Scientist: The target is the S1-like domain-containing protein from Cytomitobacter.

Target sequence: MSSTSIQFYGIVESICAGRIIVLLQEEVKTKTKVKENTRIAASLSGRIKNNKIRITIGDKVRLNVNSDNLQKGIIVFREK

Starting binder: SEEELEEIVDNMFEEYKEGKYEVVENVLFINGLEVEVVIEKDGTVKIAVYDDFDFDNAQYVPMTEEELRARIRELAQ

Here is the predicted structure of the unmutated complex.
């Protein structure tokens, strides 16, 4: 069994009815650019929810993606 | 793999030592669970384990770096 997490920077593109879509920019570790117009649906981490950190369209975020399921991410941090 | 998980944890502590952010956080994906790992500015390490992205019920357990690594190895079995 193998499980990994890849962390990306992305820009929040849309929020509709609680569905957050993030436009991926680059992988944090490798600084490898993500292919243009790559989108992922995202949830908020427990810390983001509990601290009521507001996420809005245009925010730069860091998010974790399961390498075995690249269709859904988890926002862990909002950049300033 | 366990090696990849250990590397992610290593990088978190390196990022913490750099001091650029108020908090260092990752979510690891281990055997169908989401494991949120947080290092606070004061050095406090804590985790919360979730099933099926259920982040509304976060229960954070503080621990040492050594305990964190042991817990991750245990979850990865």
């Amino acid at each position: 069994m193998s499980s990994t997490s890849i962390q990306f920077y992305g820009i929040v593109e849309s929020i509709c009815a609680g569905r957050i879509i993030v436009l991926l920019q680059e992988e944090v570790k490798t600084k490898t650019k993500v292919k243009e117009n790559t989108r992922i649906a995202a949830s908020l981490s427990g810390r983001i929810k509990n601290n009521k950190i507001r996420i809005t369209i245009g925010d730069k975020v860091r998010l974790n993606v399961n390498s075995d399921n690249l269709q859904k991410g988890i926002i862990v941090f909002r950049e300033k | 793999s366990e090696e990849e998980l250990e590397e992610i944890v290593d990088n978190m502590f390196e990022e913490y030592k750099e001091g650029k952010y108020e908090v260092v956080e990752n979510v690891l994906f281990i055997n169908g669970l989401e494991v949120e790992v947080v290092i606070e500015k004061d050095g406090t390490v804590k985790i919360a384990v979730y099933d099926d992205f259920d982040f509304d019920n976060a229960q954070y357990v503080p621990m040492t770096e050594e305990e964190l690594r042991a817990r991750i190895r245990e979850l990865a079995q």

Colleague: All structures and outcomes here are computed, not measured, and real binding may differ.

Scientist: Does Glu4→Arg + Glu34→Leu make the binder hold the target more tightly or more loosely?

Colleague: More tightly, by prediction. In the binder's first helix, Arg4 rests against target Thr4, which the glutamate only grazed. On the second strand, Leu34 just brushes target Ile74, as Glu34 did. Neither mutation can be credited alone, and both enter the parent, our best design so far.

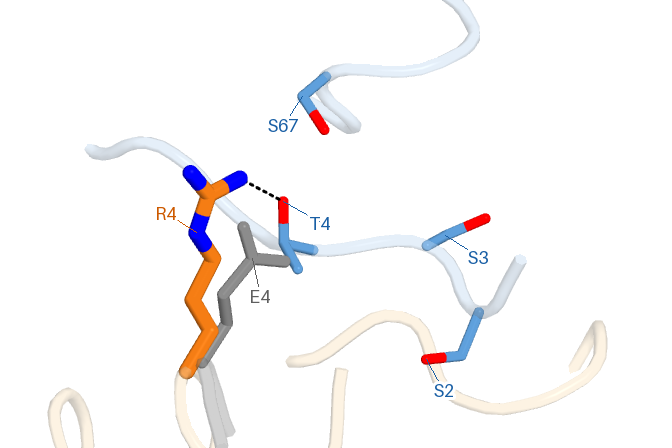
Glu4→Arg near target Ser2, Ser3 and Thr4, with the old side chain gray, the new one orange and target residues blue. Only one of the repeated predictions is pictured each time, with dashes for its possible hydrogen bonds; the discussion ignores those that don't recur across predictions.

Scientist: Is Arg4→Ile + Asn26→Glu + Phe29→Lys predicted to be the better binder?

Colleague: No, far worse, with no reliable pose. Besides Arg4's contact, the parent has first-strand Asn26 hydrogen-bonding to target Asn64, and Phe29 lying against target Ser5, Asn64, Val65, Asn66 and Ile74. Replacing that ring with a charge may be costly, but this step doesn't isolate it.

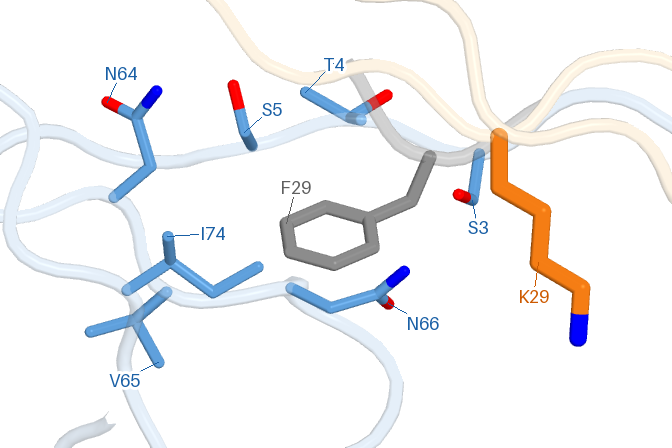
Phe29→Lys with target Ser5, Asn64, Val65, Asn66 and Ile74.

Scientist: Would you expect Arg4→Leu + Tyr50→Leu + Ala58→Gln to help engagement?

Colleague: No, it should hinder it badly, and no convincing complex forms. In the parent, Arg4 leans on target Thr4, while third-strand Tyr50 and loop residue Ala58 only skim target Gly46. Those light contacts don't single out a cause.

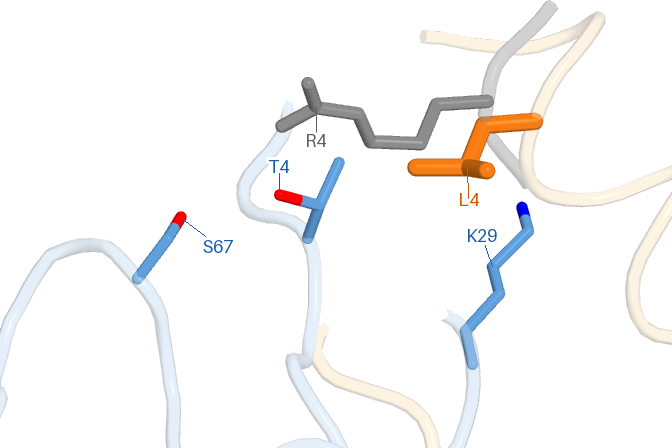
Arg4→Leu near target Thr4, Lys29 and Ser67.

Scientist: Does Asn11→Asp, in the first helix, tighten or loosen binding?

Colleague: It is predicted to tighten it. Asn11 hardly reached target Lys29, whereas aspartate forms a salt bridge with it. Adding negative charge at almost the same size probably suits that lysine, which also pairs with binder Glu7. The parent takes Asp11.

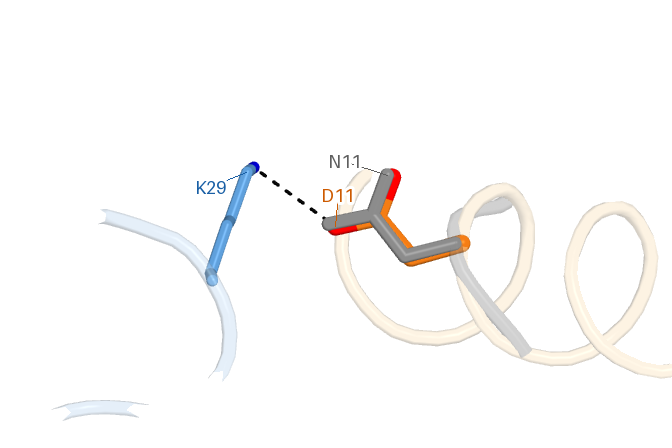
Asn11→Asp beside target Lys29.

Scientist: Does Arg4→Phe give a better predicted binder?

Colleague: No, a much worse one. The parent's Arg4 sits near the like charge of target Lys29. Phenylalanine removes that charge and settles against target Thr4 and Ser5, and backbone hydrogen bonds appear nearby. These apparent gains leave the decline unexplained.

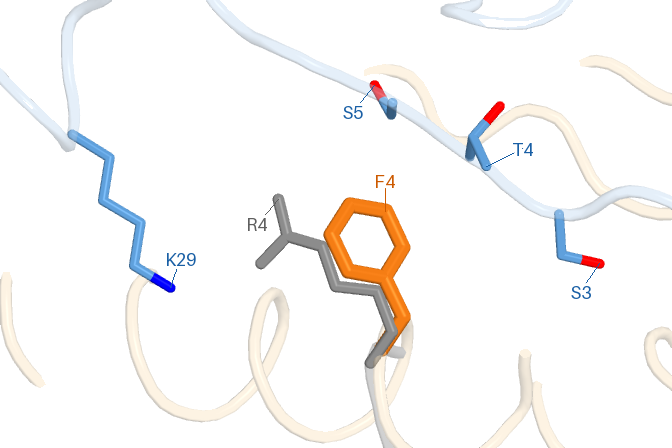
Arg4→Phe with target Ser3, Thr4, Ser5 and Lys29.

Scientist: Should Leu28→Ser, on the first strand, help the binder engage?

Colleague: No, I'd expect a large setback. Either residue only grazes target Ser5. Although some packing appears elsewhere, binder Asn26 loses its hydrogen bond to target Asn64, and binder Glu36 loses those to target Ser45 and Gly46. The leucine may support the binder's own fold.

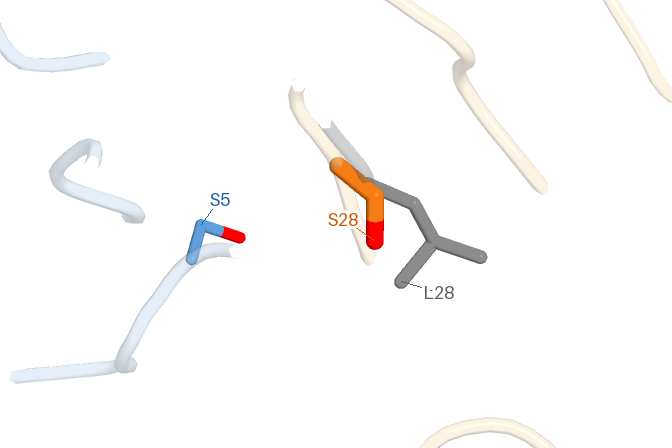
Leu28→Ser near target Ser5.

Scientist: With Tyr60→Gln, is binding tighter or looser than the parent's?

Colleague: Looser, in the model. This loop tyrosine hydrogen-bonds to the backbone of target Arg47, which glutamine scarcely reaches. Binder Phe55 also leaves target Ser43, and gains elsewhere don't compensate. Glutamine can donate a hydrogen bond, but presumably lacks the ring's rigid reach.

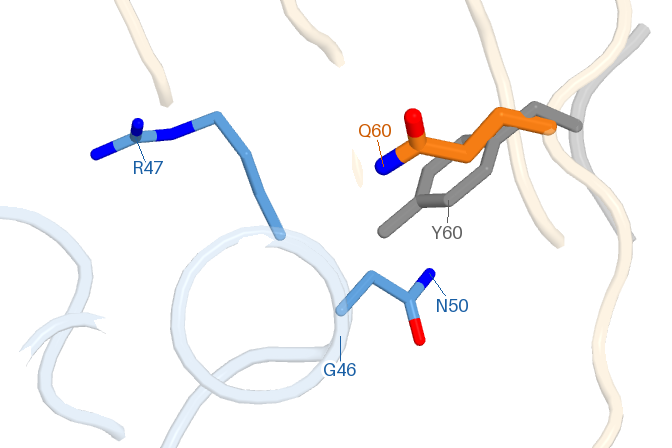
Tyr60→Gln with target Gly46, Arg47 and Asn50.

Scientist: Is Glu36→Asp, on the second strand, predicted to improve on the parent?

Colleague: Yes, it is predicted better. Glu36 hydrogen-bonded to target Ser45 and the backbone of Gly46 and Arg47, and the shorter aspartate only brushes them. However, binder Ala58 now packs against Gly46, and binder Tyr60 against Gly46 and Arg47. Shortening the side chain may let their loop close in. Asp36 is kept.

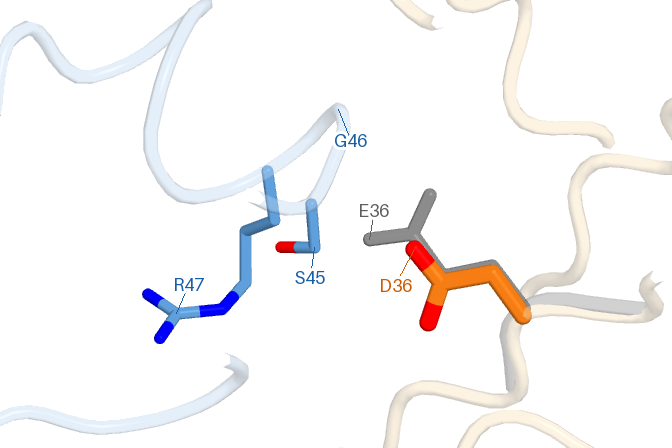
Glu36→Asp beside target Ser45, Gly46 and Arg47.

Scientist: Would you expect Ser1→Gly + Asp54→Glu + Asp56→Glu to aid engagement?

Colleague: Yes, it should help. Gly1, at the binder's tip, grazes target Ser2 as serine did. Loop position 54, previously without a steady contact, gains a backbone hydrogen bond to target Lys49, while position 56 gives up its salt bridge to that lysine. Binder Phe55 trades target Ser43 for Gly46, and binder Phe53 and Tyr60 gain hydrogen bonds to Ser43 and Gly46, respectively. The loop seems to sit better, though no mutation is isolated. All three are carried forward.

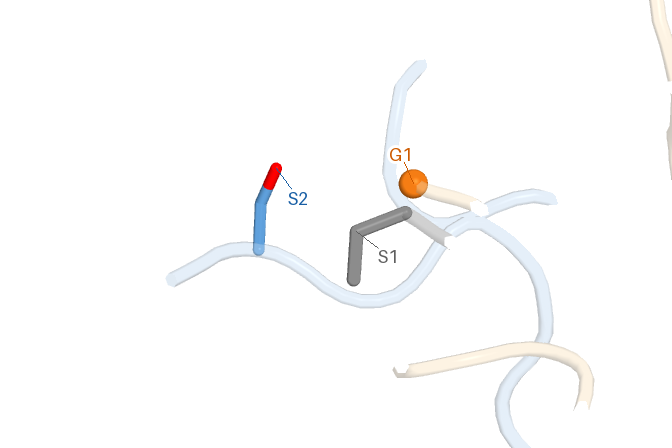
Ser1→Gly near target Ser2.

Scientist: Does Asp36→Glu now bind more tightly or more loosely?

Colleague: More loosely, the prediction says. Glutamate recovers its hydrogen bonds to target Ser45, Gly46 and Arg47. But binder Ala58 loses its hold on target Gly46 and Asn50, and binder Tyr60 its hydrogen bond to Gly46. This fits the idea that the longer side chain competes with the loop for that spot.

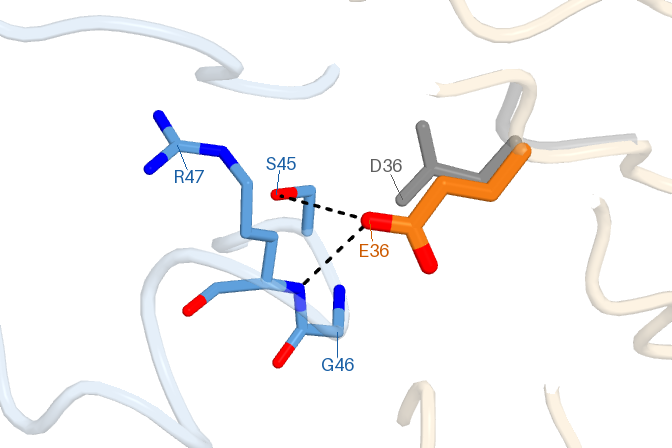
Asp36→Glu with target Ser45, Gly46 and Arg47.

Scientist: Is Glu25→Val + Leu28→Asn + Phe29→Thr the better binder by prediction?

Colleague: No, it is far worse, and its placement is uncertain. All three lie on the first strand. The parent's Glu25 forms a salt bridge with target Arg47 and a hydrogen bond with target Ser45, which valine's side chain cannot supply. Leu28 and the Phe29 ring go too, so blame can't be apportioned.

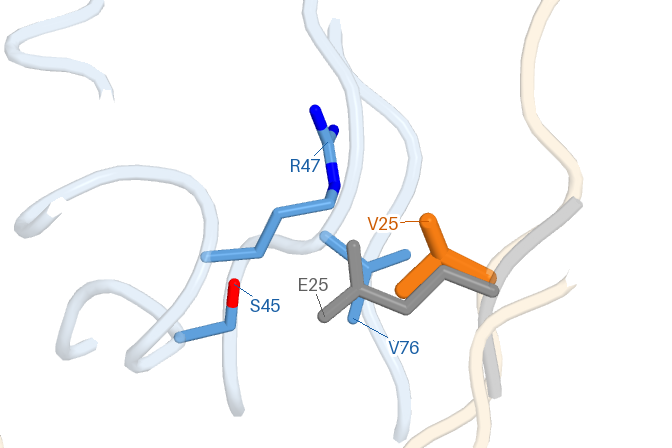
Glu25→Val laid onto the parent's pose, with target Ser45, Arg47 and Val76.

Scientist: Would Phe29→Tyr help the binder engage?

Colleague: No, it should hurt greatly, leaving no trustworthy pose. Tyrosine adds only a hydroxyl to the ring that nestles against target Ser5, Asn64, Val65, Asn66 and Ile74. I infer that this site has no room or partner for it.

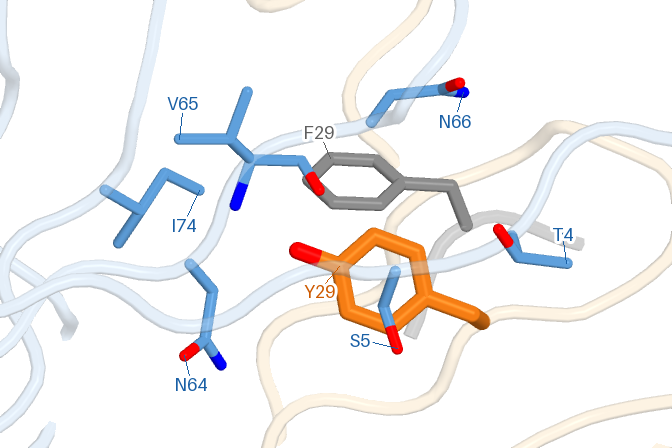
Phe29→Tyr with target Ser5, Asn64, Val65, Asn66 and Ile74.

Scientist: Is the hold tighter or looser with Ala58→Arg?

Colleague: Looser, as modelled. Alanine fits against target Gly46, and its backbone hydrogen-bonds to target Asn50, while arginine merely skims Asn50. Binder Tyr60 loses its bond to Gly46, and binder Leu34 its packing on target Ile74. A long cation probably fits poorly in this close approach, near target Arg47 and Lys49.

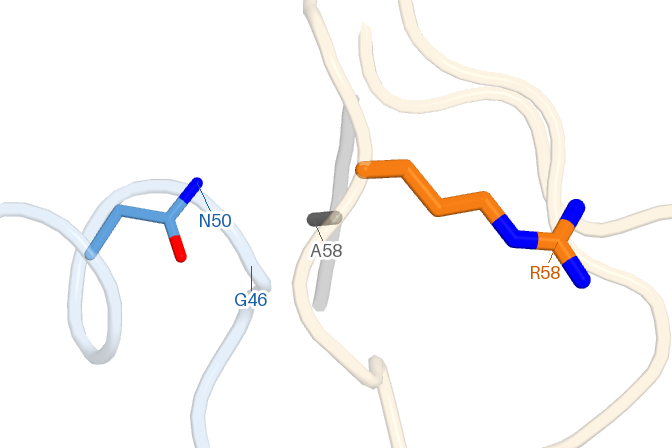
Ala58→Arg near target Gly46 and Asn50.

Scientist: Is Tyr21→Phe, in the loop before the first strand, predicted to bind better?

Colleague: No, much worse, with no dependable binding position. Tyr21 lies against target Arg62, Phe77 and Glu79 and hydrogen-bonds to Glu79. Phenylalanine keeps the ring but lacks the hydroxyl, suggesting that this bond is an important anchor.

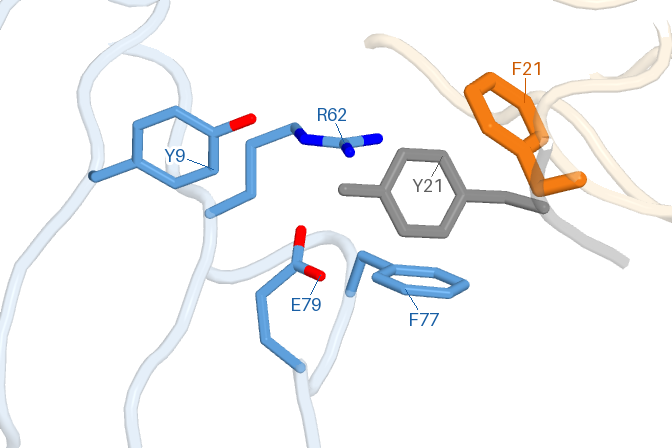
Tyr21→Phe with target Tyr9, Arg62, Phe77 and Glu79.

Scientist: Do you expect Phe29→Thr + Leu34→Trp to help engagement?

Colleague: No, it should hinder it severely. Thr29 hydrogen-bonds to target Asn66 but abandons the rest of the ring's broad patch. Trp34 packs against target Ile74, as leucine did. Binder Phe53 and Tyr60 also lose hydrogen bonds. Losing the ring is a plausible cause, though tryptophan may contribute.

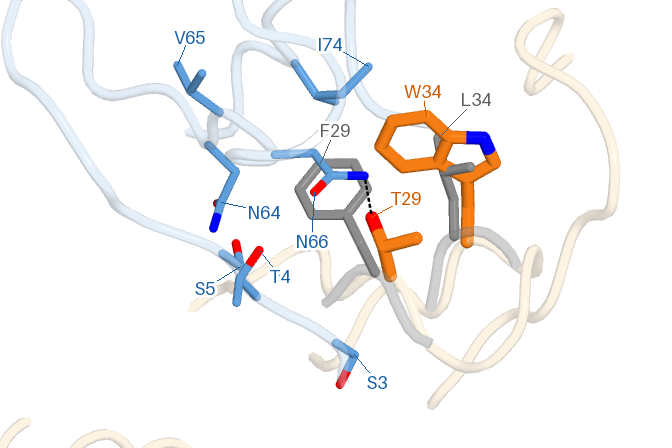
Phe29→Thr + Leu34→Trp with target Ser5, Asn64, Val65, Asn66 and Ile74.

Scientist: Does Val23→Ser, on the first strand, strengthen or weaken binding?

Colleague: It is predicted to weaken it. Valine packs against target Arg47 and Phe77, whereas serine only grazes Arg47. A small polar group likely cannot cover the aromatic ring and the arginine's carbon chain as valine does.

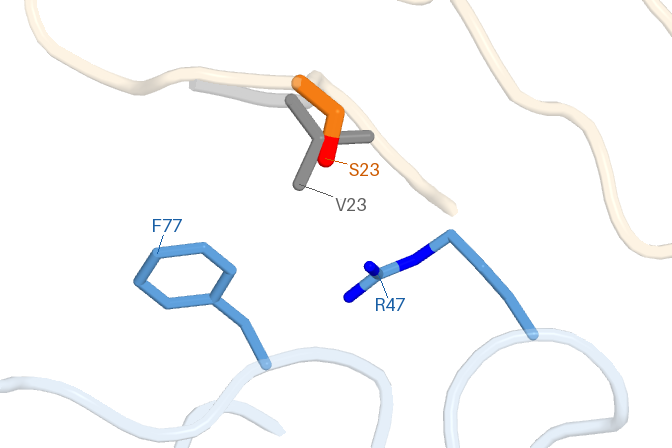
Val23→Ser beside target Arg47 and Phe77.

Scientist: Does Tyr21→Pro + Asn26→Glu + Glu54→Asp make a better predicted binder?

Colleague: No, a far worse one, in a shifted pose. Pro21 and Asp54 have no steady contacts, and Glu26 loses the asparagine's bond to target Asn64. Despite new backbone contacts, the first helix's salt bridges to target Lys29 and Arg62 vanish. The missing Tyr21 anchor may matter, but it isn't isolated here.

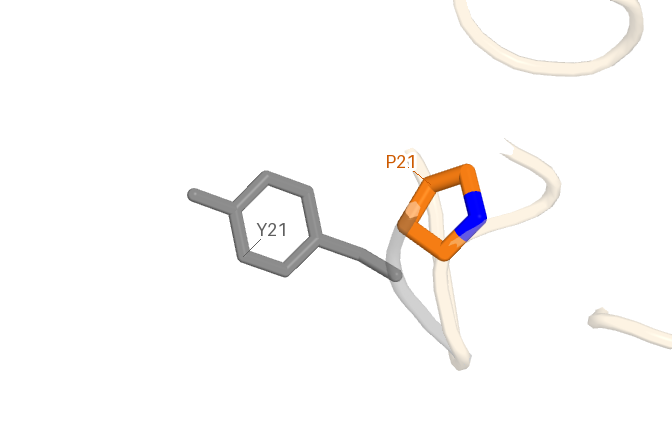
Tyr21→Pro with the parent laid onto the new pose, and no target residue close enough to be drawn.

Scientist: Should Tyr60→Leu help the binder engage?

Colleague: No, I'd expect a large loss. Leucine still packs against target Arg47 but cannot reproduce tyrosine's hydrogen bonds to the Gly46 and Arg47 backbone. Binder Ala58 also lets go of target Gly46 and Asn50. Together with the glutamine result, this suggests that both ring and hydroxyl matter.

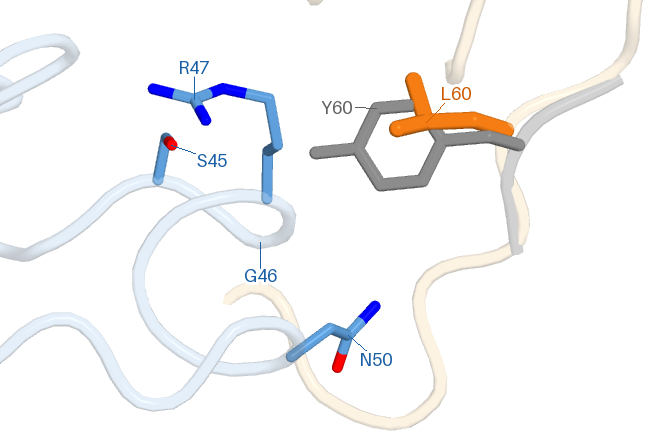
Tyr60→Leu with target Ser45, Gly46, Arg47 and Asn50.

Scientist: Does Glu25→Gln + Asp36→Leu bind more tightly or more loosely?

Colleague: Far more loosely, by prediction, with no credible pose. Glutamine lacks the charge for Glu25's salt bridge to target Arg47, and leucine replaces an aspartate lying lightly against target Ser45, Gly46 and Arg47. Removing both acids near that arginine may be responsible, but their effects can't be separated.

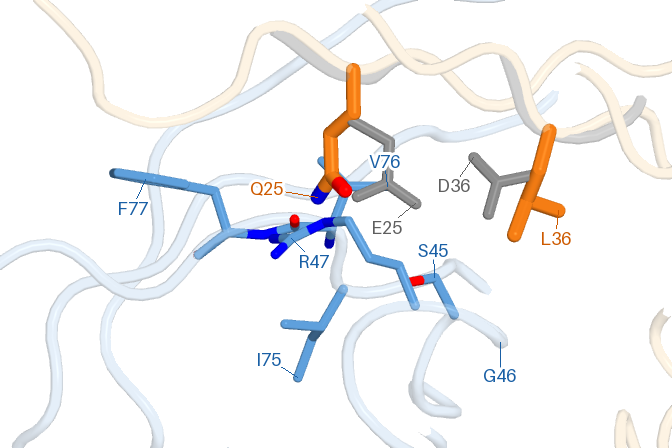
Glu25→Gln + Asp36→Leu laid onto the parent's pose, with target Ser45, Gly46, Arg47 and Val76.

Scientist: Which design is best overall?

Colleague: The one carrying Ser1→Gly + Glu4→Arg + Asn11→Asp + Glu34→Leu + Glu36→Asp + Asp54→Glu + Asp56→Glu. It is predicted to bind far better than the start, with a confidently modelled interface.

Final binder: GEERLEEIVDDMFEEYKEGKYEVVENVLFINGLLVDVVIEKDGTVKIAVYDDFEFENAQYVPMTEEELRARIRELAQ

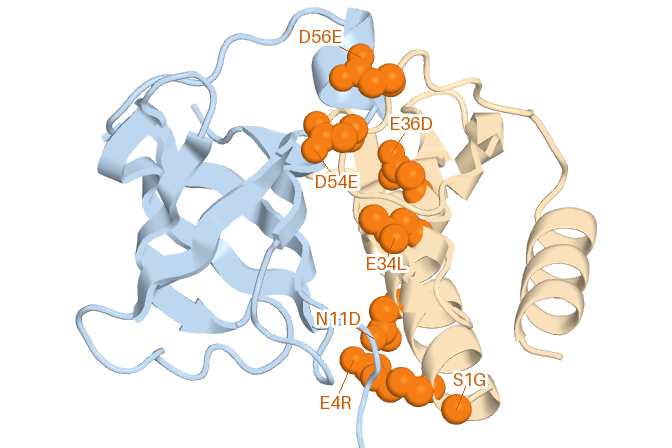
The whole final complex, with the target pale blue, the binder pale orange and the side chains that differ from the start as orange spheres.

Scientist: What does this target want from a binder?

Colleague: The predictions favor a first strand that makes backbone hydrogen bonds through Glu25 and Val27, flanked by specific aromatics: tyrosine at binder position 21, bonding to target Glu79, and phenylalanine at 29, beside target Asn64 and Ile74. Between them, they favor nonpolar Val23 against target Phe77, Leu28 as a likely support, and probably an acid at 25 for target Arg47, although that position never changes alone.

Around target Gly46 and Arg47, they favor a close-fitting binder loop with small Ala58 and hydrogen-bonding Tyr60, and a short aspartate at 36 that seems to leave it room. On the first helix, acidic Glu7 and Asp11 meet target Lys29, and Glu15 meets target Arg62.

They disfavor removing the hydroxyl at 21, adding one at 29, replacing Tyr60 with glutamine or leucine, putting serine at 23 or 28, and lengthening 36 or 58. Phenylalanine at 4 also fares badly despite added contacts, so judge a mutation by what happens across the whole interface.